# Interface edits in a minibinder against a uroporphyrinogen III synthase domain protein

A glycine in the first turn of a helix marks the binding site, leaving a patch of bare backbone among leucines, prolines and charged side chains. It belongs to the target, a tetrapyrrole biosynthesis uroporphyrinogen III synthase domain-containing protein from Pseudomonadota.

Target sequence: MVLPPAVIIHGARDAKAALAPGLPVTLISAPGAALYAGCLWWASLLSAVGFTGPAFLDCGDAPGRALEALRLGLTGLILTSPPDLHGAVARVADKNVVILRTAPTALDMADPVALRALSGWLGG

The starting design is a helical minibinder of 84 residues: SKEERREKIYSIIMEKLLKLDIEDMFEEIEKLIKKIKKSKGKVTLKSKKGEKITLSKEDKKDLLNFLERFREKNKRSYEKYYKR

Predicted complex (target, then binder):
């Protein structure tokens, strides 16, 4: 599976900035955001900006947060748990769910140079 | 195979946990760990589809290890990010 270039976003402002070029993009949360920001926060953010492309909530190595995310209907997760814990979560996920073992390389919108780099990163 | 049996057992547990909010999930994990540690007889799990699997002594050992590791990962992450 080939994903558009990934961008780390930290809120609606970042998401809108990442979407402004109108180019294909993968949105990912910061590491561990499922724990400190919450699974519902991520779902609400994506809905608020109207993004329906590939998006992944980072659950760190916490399989319980990944299960919470699945219960809430999220279809893209990053879970860095050991293989047996990861596999157990993935096995109960719906077929349309993608659970990555590691975060893809991404441009972080918190980076001071991110806006300048964004078009080149997305155009690729 | 032994791997397929473990994954079947774990899936039954994960299906139960998937339906619970986070606090109830942690409580269920603790209850399961205590039940397995104190069990001297048969422990039978029932899947959502009604399939039953009776845990051997080895199955109990494997499941206990799995649950304790599951608990540890969630507990440390929960405390790390929620306790500020």
């Amino acid at each position: 599976m080939v994903l558009p270039p990934a961008v780390i976003i930290h809120g609606a402002r970042d998401a809108k900035a990442a979407l402004a070029p109108g180019l294909p993009v993968t949105l990912i949360s910061a590491p561990g955001a499922a724990l400190y920001a919450g699974c519902l926060w991520w779902a609400s953010l994506l809905s608020a900006v109207g993004f329906t492309g590939p998006a992944f909530l980072d659950c760190g190595d916490a399989p319980g947060r990944a299960l919470e995310a699945l219960r809430l209907g999220l279809t893209g997760l990053i879970l860095t748990s050991p293989p047996d814990l990861h596999g157990a979560v993935a096995r109960v996920a719906d077929k349309n769910v993608v659970i990555l073992r590691t975060a893809p390389t991404a441009l972080d919108m918190a980076d001071p140079v991110a806006l300048r780099a964004l078009s080149g990163w997305l155009g690729g | 195979s032994k791997e397929e049996r473990r994954e079947k057992i774990y899936s039954i547990i994960m299906e139960k946990l998937l339906k619970l909010d986070i606090e109830d999930m942690f409580e269920e994990i603790e209850k399961l760990i205590k039940k397995i540690k104190k069990s001297k007889g048969k422990v039978t799990l029932k899947s959502k589809k009604g399939e039953k699997i009776t845990l051997s002594k080895e199955d109990k050992k494997d499941l206990l290890n799995f649950l304790e590791r599951f608990r540890e990962k969630n507990k440390r992450s929960y405390e790390k990010y929620y306790k500020r």

Every structure and binding outcome here is a prediction, with no affinity measurement behind it.

At the start, binder helix 1 lies against target L67, L70, R71, A88, R91 and V92. Helix 2 meets the glycine, G64, and its neighbours, while helix 3 runs from target D84 and L85 past D61 to L35 and Y36. Each step edits the best design so far, called the incumbent, and is compared with it.

## 1. L18M and F70L

Together, L18M and F70L are predicted to diminish binding sharply. In the incumbent, L18 on helix 1 rests against target L67, L70 and R71, and F70 on helix 3 covers target P63, G64, L67 and L85. The variant cannot be placed reliably on the target. Both edits preserve hydrophobicity, which suggests that shape matters around target L67, but their effects cannot be separated.

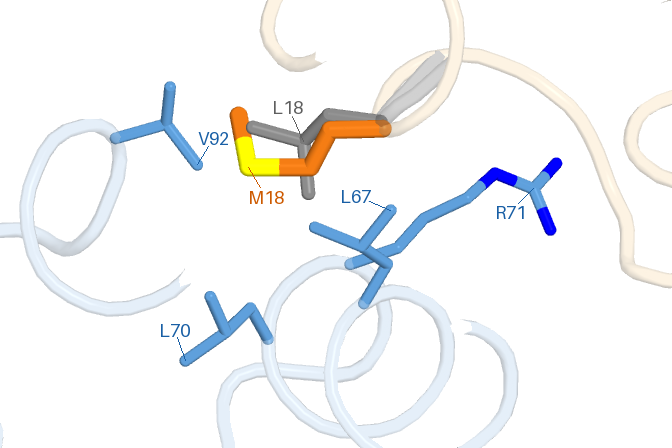
Binder edit L18M, with the old side chain in gray, the new one in orange, and target L67, L70, R71 and V92 in blue. Only one of the repeated predictions is pictured each time, with dashes for its possible hydrogen bonds; the text counts only contacts that most of the models share.

## 2. F66S and R69F

The pair F66S and R69F is predicted to diminish binding greatly. On binder helix 3, F66 contacts target L85 and A88, and R69 forms a salt bridge with target D84. No dependable pose emerges for the variant. Serine is too small to replace the ring and phenylalanine has no charge, so either loss could be responsible.

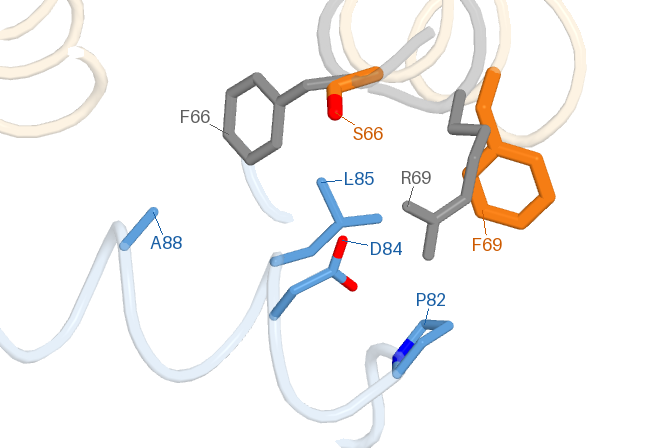
F66S and R69F, with the variant overlaid on the earlier pose, beside target P82, D84, L85 and A88.

## 3. S11N

S11N is predicted to diminish binding, and the incumbent stays. S11, on binder helix 1, makes a hydrogen bond to target R91. Asparagine can also accept a hydrogen bond, but its longer side chain may not suit the spacing. The variant's placement is too uncertain to confirm this.

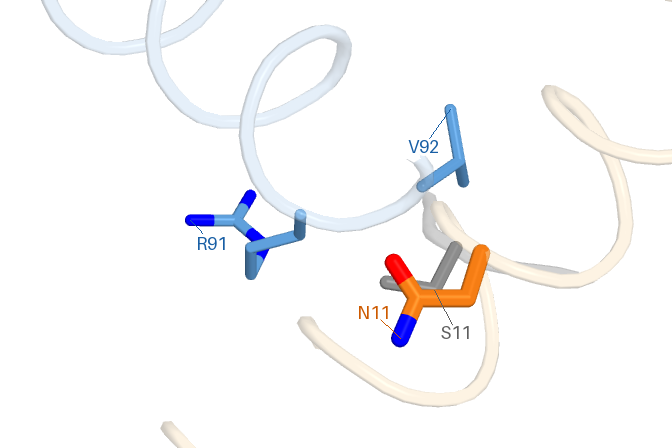
S11N beside target R91 and V92.

## 4. E7Q and L18M

Combining E7Q with L18M is predicted to diminish binding severely. Glutamine removes the charge with which E7, on binder helix 1, pairs with target R91. Methionine puts a flexible chain where the branched L18 meets target L67, L70 and R71. The new contacts cannot be assigned with confidence. L18M is shared with step 1 and is therefore suspect, although neither step isolates it.

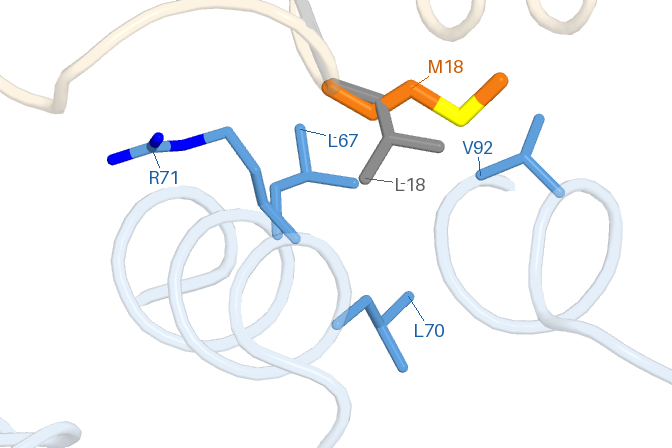
L18M, with the variant superimposed on the earlier pose, near target L67, L70, R71 and V92.

## 5. L18T

On its own, L18T is predicted to diminish binding. The variant has no well-defined position on the target, but threonine is shorter and more polar than leucine and probably covers target L67, L70 and R71 less well. Alongside the methionine variants, this points to a preference for leucine's size and shape at binder position 18.

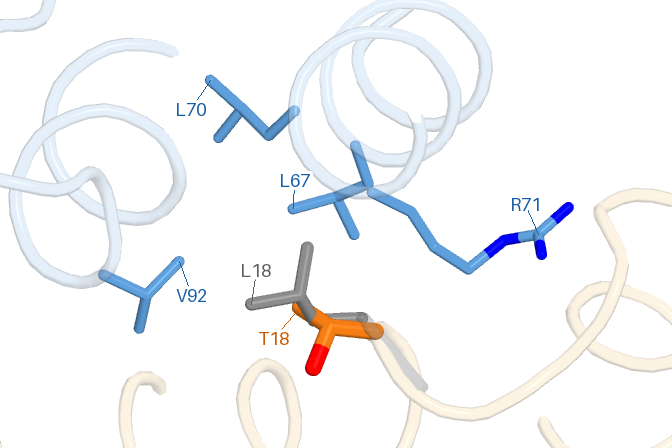
L18T, with the variant overlaid on the earlier pose, near target L67, L70, R71 and V92.

## 6. R69H

The single edit R69H is predicted to diminish binding steeply. Binder R69 reaches target D84 with a long, positively charged side chain, whereas histidine is shorter and mostly neutral. The variant yields no trustworthy pose. Loss of the salt bridge is the likely cause, and may also have contributed in step 2.

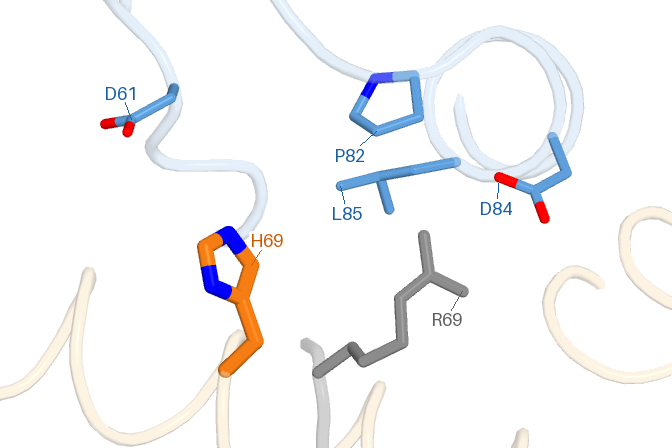
R69H among target D61, P82, D84 and L85.

## 7. M14W and F70V

Made together, M14W and F70V are predicted to diminish binding greatly. M14 on binder helix 1 lies against target A88 and V92, and binder F70 spans the patch between target P63 and L85. How the variant would sit is unresolved. Tryptophan may crowd the first site, valine may underfill the second, or both. The starting design remains the incumbent.

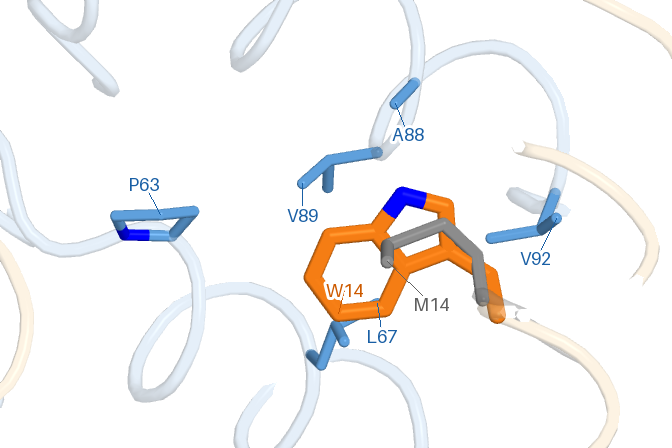
M14W, with the variant set onto the earlier pose, near target P63, L67, A88, V89 and V92.

## 8. Y82F

Y82F is predicted to leave binding essentially unchanged and is not kept. Near the end of binder helix 3, Y82 leans on target L35. Phenylalanine keeps that contact and also reaches target Y36. The tyrosine hydroxyl thus appears dispensable, and the added packing brings no evident benefit.

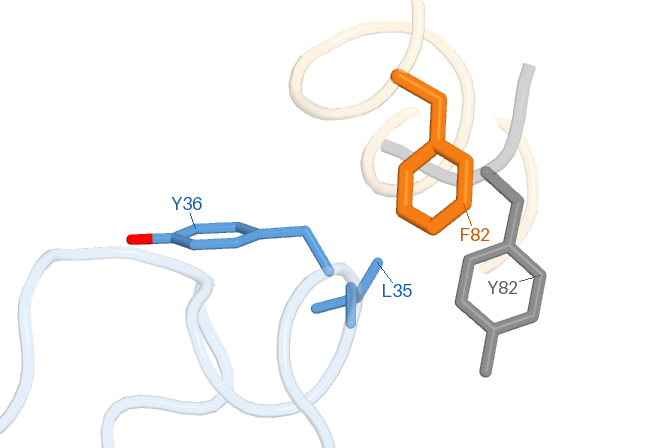
Y82F, with the old binder overlaid on the new pose, beside target L35 and Y36.

## 9. Y82D

At the same position, Y82D is predicted to boost binding, and the variant becomes the incumbent. The tyrosine's contact with target L35 disappears, and the aspartate makes no lasting contact with the target. The contacts do not explain the gain, though they indicate that binder position 82 does not need an aromatic ring.

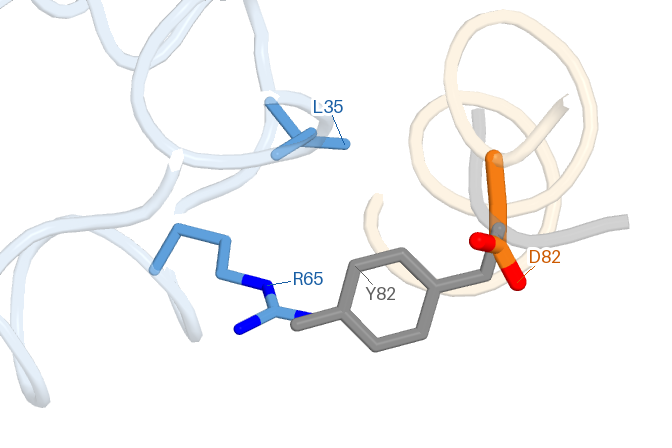
Y82D with target L35 and R65.

## 10. S77H

S77H is predicted to diminish binding sharply. On binder helix 3, serine and histidine alike touch target L35 and A62 and form a hydrogen bond with target D61. Elsewhere, binder D82 gains a salt bridge to target R65, while binder Y81 loses contact with target G32. The bulkier histidine may shift the end of the helix, although these changes do not clearly account for so large an effect.

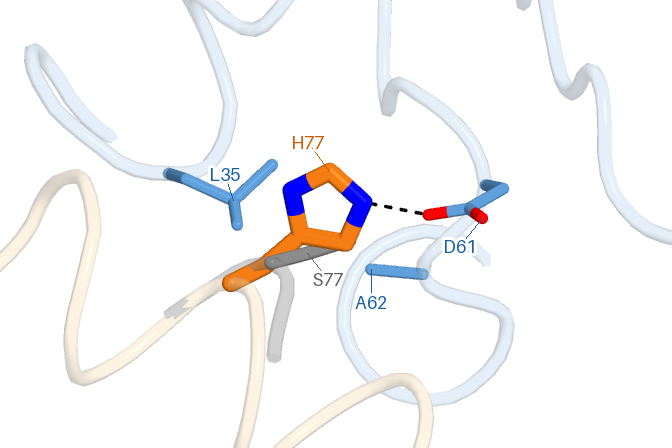
S77H beside target L35, D61 and A62.

## 11. M14F

The edit M14F is predicted to diminish binding severely. Phenylalanine retains the methionine's contacts with target A88 and V92 and adds L67 and V89, while binder K73 picks up target P63. Broader contact need not mean a better fit. A rigid ring may be hard to accommodate where flexible methionine lies, a reading that also fits the tryptophan variant in step 7.

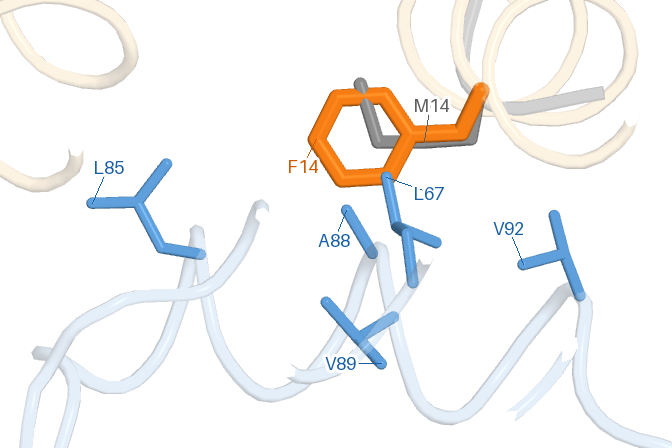
M14F among target L67, L85, A88, V89 and V92.

## 12. L18G and K73L

Jointly, L18G and K73L are predicted to diminish binding greatly. Binder G18 loses target L70 and only grazes L67 and R71, and the neighbouring binder L17 also comes away from L67. On helix 3, L73 gives up the lysine's salt bridge to target D61, keeps P82 and adds L85. Binder Y78 gains contact with target L35. Given step 5, glycine is the likelier cause, since it removes packing and tends to destabilize helices, but the edits are not separated here.

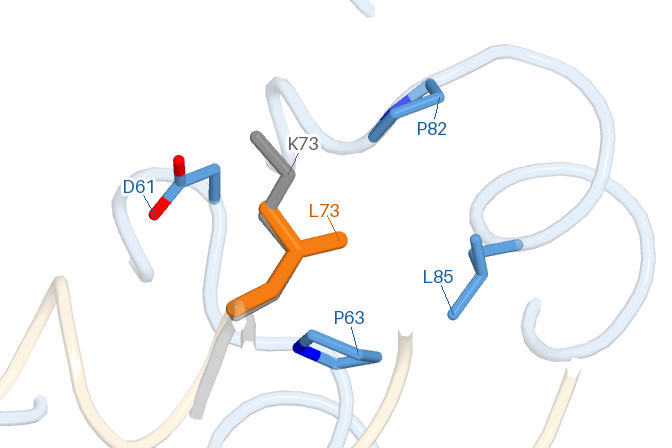
K73L near target D61, P63, P82 and L85.

## 13. K73I

With K73I, predicted binding holds about level, so the incumbent keeps its lysine. Isoleucine trades the salt bridge to target D61 for packing against D61, P63 and L85, and still meets P82. Binder S77 loses contact with target A62. Nonpolar packing seems able to offset the lost charge pair, which adds to the suspicion on L18G in step 12.

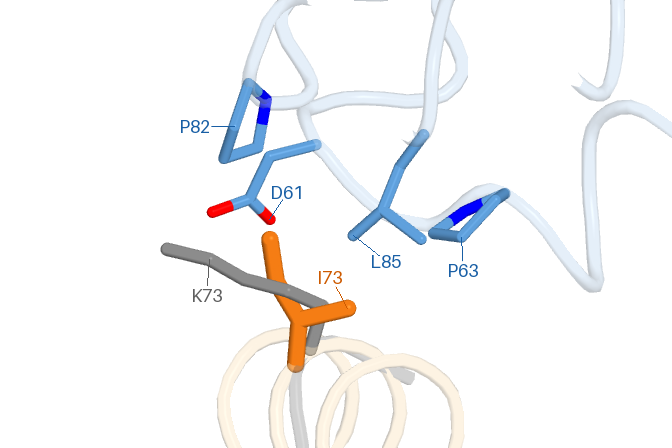
K73I near target D61, P63, P82 and L85.

## 14. E7W and D82M

The pair E7W and D82M is predicted to boost binding, and both edits are carried forward. Binder E7 lies against target R91 and forms a salt bridge with it. Tryptophan gives up the charge pair but spreads across target D84, G87, A88 and R91. Binder M82 just brushes target L35, where the aspartate had no persistent contact. The small side chains at target G87 and A88 plausibly leave room for a broad ring, making E7W the more obvious contributor, but the gain can only be assigned to the pair.

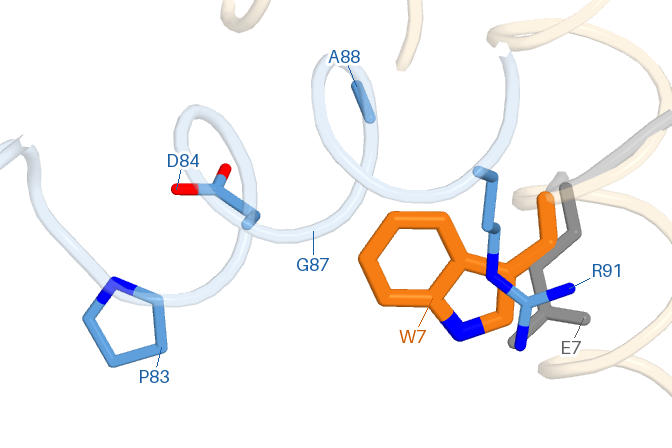
E7W beside target P83, D84, G87, A88 and R91.

## 15. N74D

N74D is predicted to boost binding strongly and enters the incumbent. N74, on binder helix 3, forms a hydrogen bond to the target G64 backbone in the starting design, but by this step it only skims G64 and R65. Aspartate settles against target A62, P63 and G64 and forms hydrogen bonds to the backbone of G64 and R65. Binder Y78 also gains contact with target L35.

Target G64 and R65 lie in the first turn of a helix, where backbone NH groups lack their usual partners. A carboxylate suits both these donors and the partial positive charge at a helix's start. Such capping probably explains why an edit that hardly alters size has so large an effect.

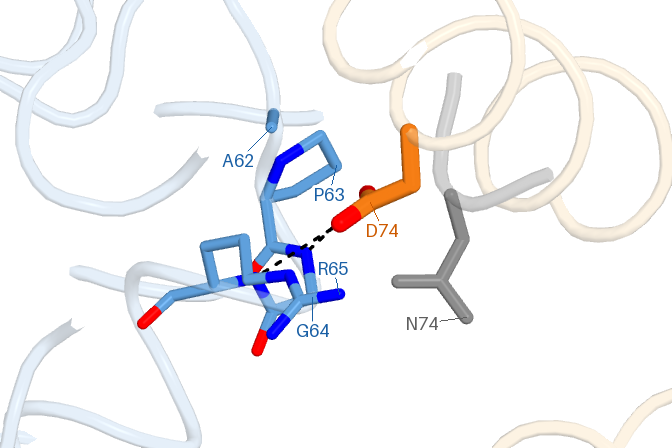
N74D beside target A62, P63, G64 and R65.

## 16. F70N

F70N is predicted to diminish binding steeply and is discarded. Binder F70 covers target P63, G64, L67 and L85, and with asparagine there the complex cannot be modelled reliably. A small polar amide is presumably a poor match for this nonpolar patch. The leucine and valine variants of steps 1 and 7 also fit a need for the full ring, although each carries a second edit.

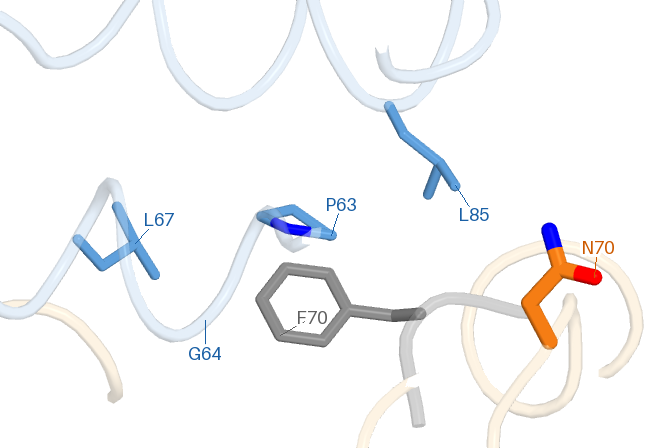
F70N, with the variant superimposed on the earlier pose, near target P63, G64, L67 and L85.

## The resulting design

The best design overall comes from step 15: SKEERRWKIYSIIMEKLLKLDIEDMFEEIEKLIKKIKKSKGKVTLKSKKGEKITLSKEDKKDLLNFLERFREKDKRSYEKYMKR

It differs from the start by E7W, N74D and Y82M, the last reached by way of aspartate. Together these edits are predicted to boost binding greatly, and the interface is modelled with confidence.

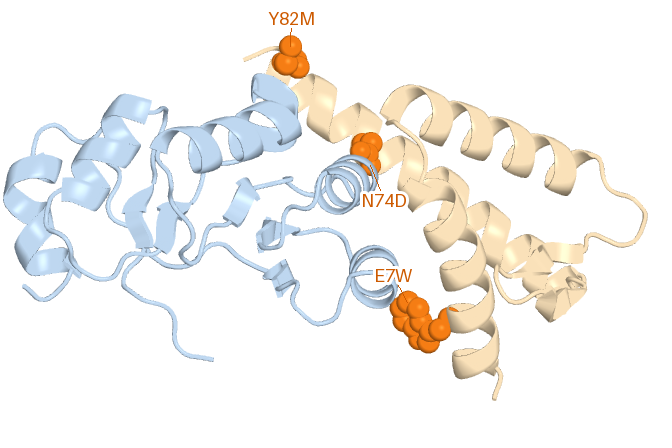
The whole final complex, with the target in pale blue, the binder in pale orange, and the side chains changed by E7W, N74D and Y82M as orange spheres.

## What the target wants

The predictions favor a closely fitted nonpolar centre. Binder F70 covers target P63, G64, L67 and L85, binder L18 meets L67, L70 and R71, and the flexible binder M14 lies on A88 and V92. Binder L17, I22, M25 and F66 extend this surface, though none is tested alone.

Around that centre, they favor an aspartate at binder position 74 to cap the target helix at G64 and R65, an arginine at 69 to reach target D84, and a small serine at 77 beside target D61. Tryptophan at 7 appears to suit the surface over target G87 and A88, with the caveat that it arrives together with M82. Binder position 73 accepts lysine or isoleucine, and position 82 accommodates quite different side chains.

The modelled outcomes argue against aromatic rings at binder position 14, against replacing L18 or F70, especially with smaller or polar residues, and against losing the charge and reach of R69. They also discourage enlarging the serines at 11 and 77.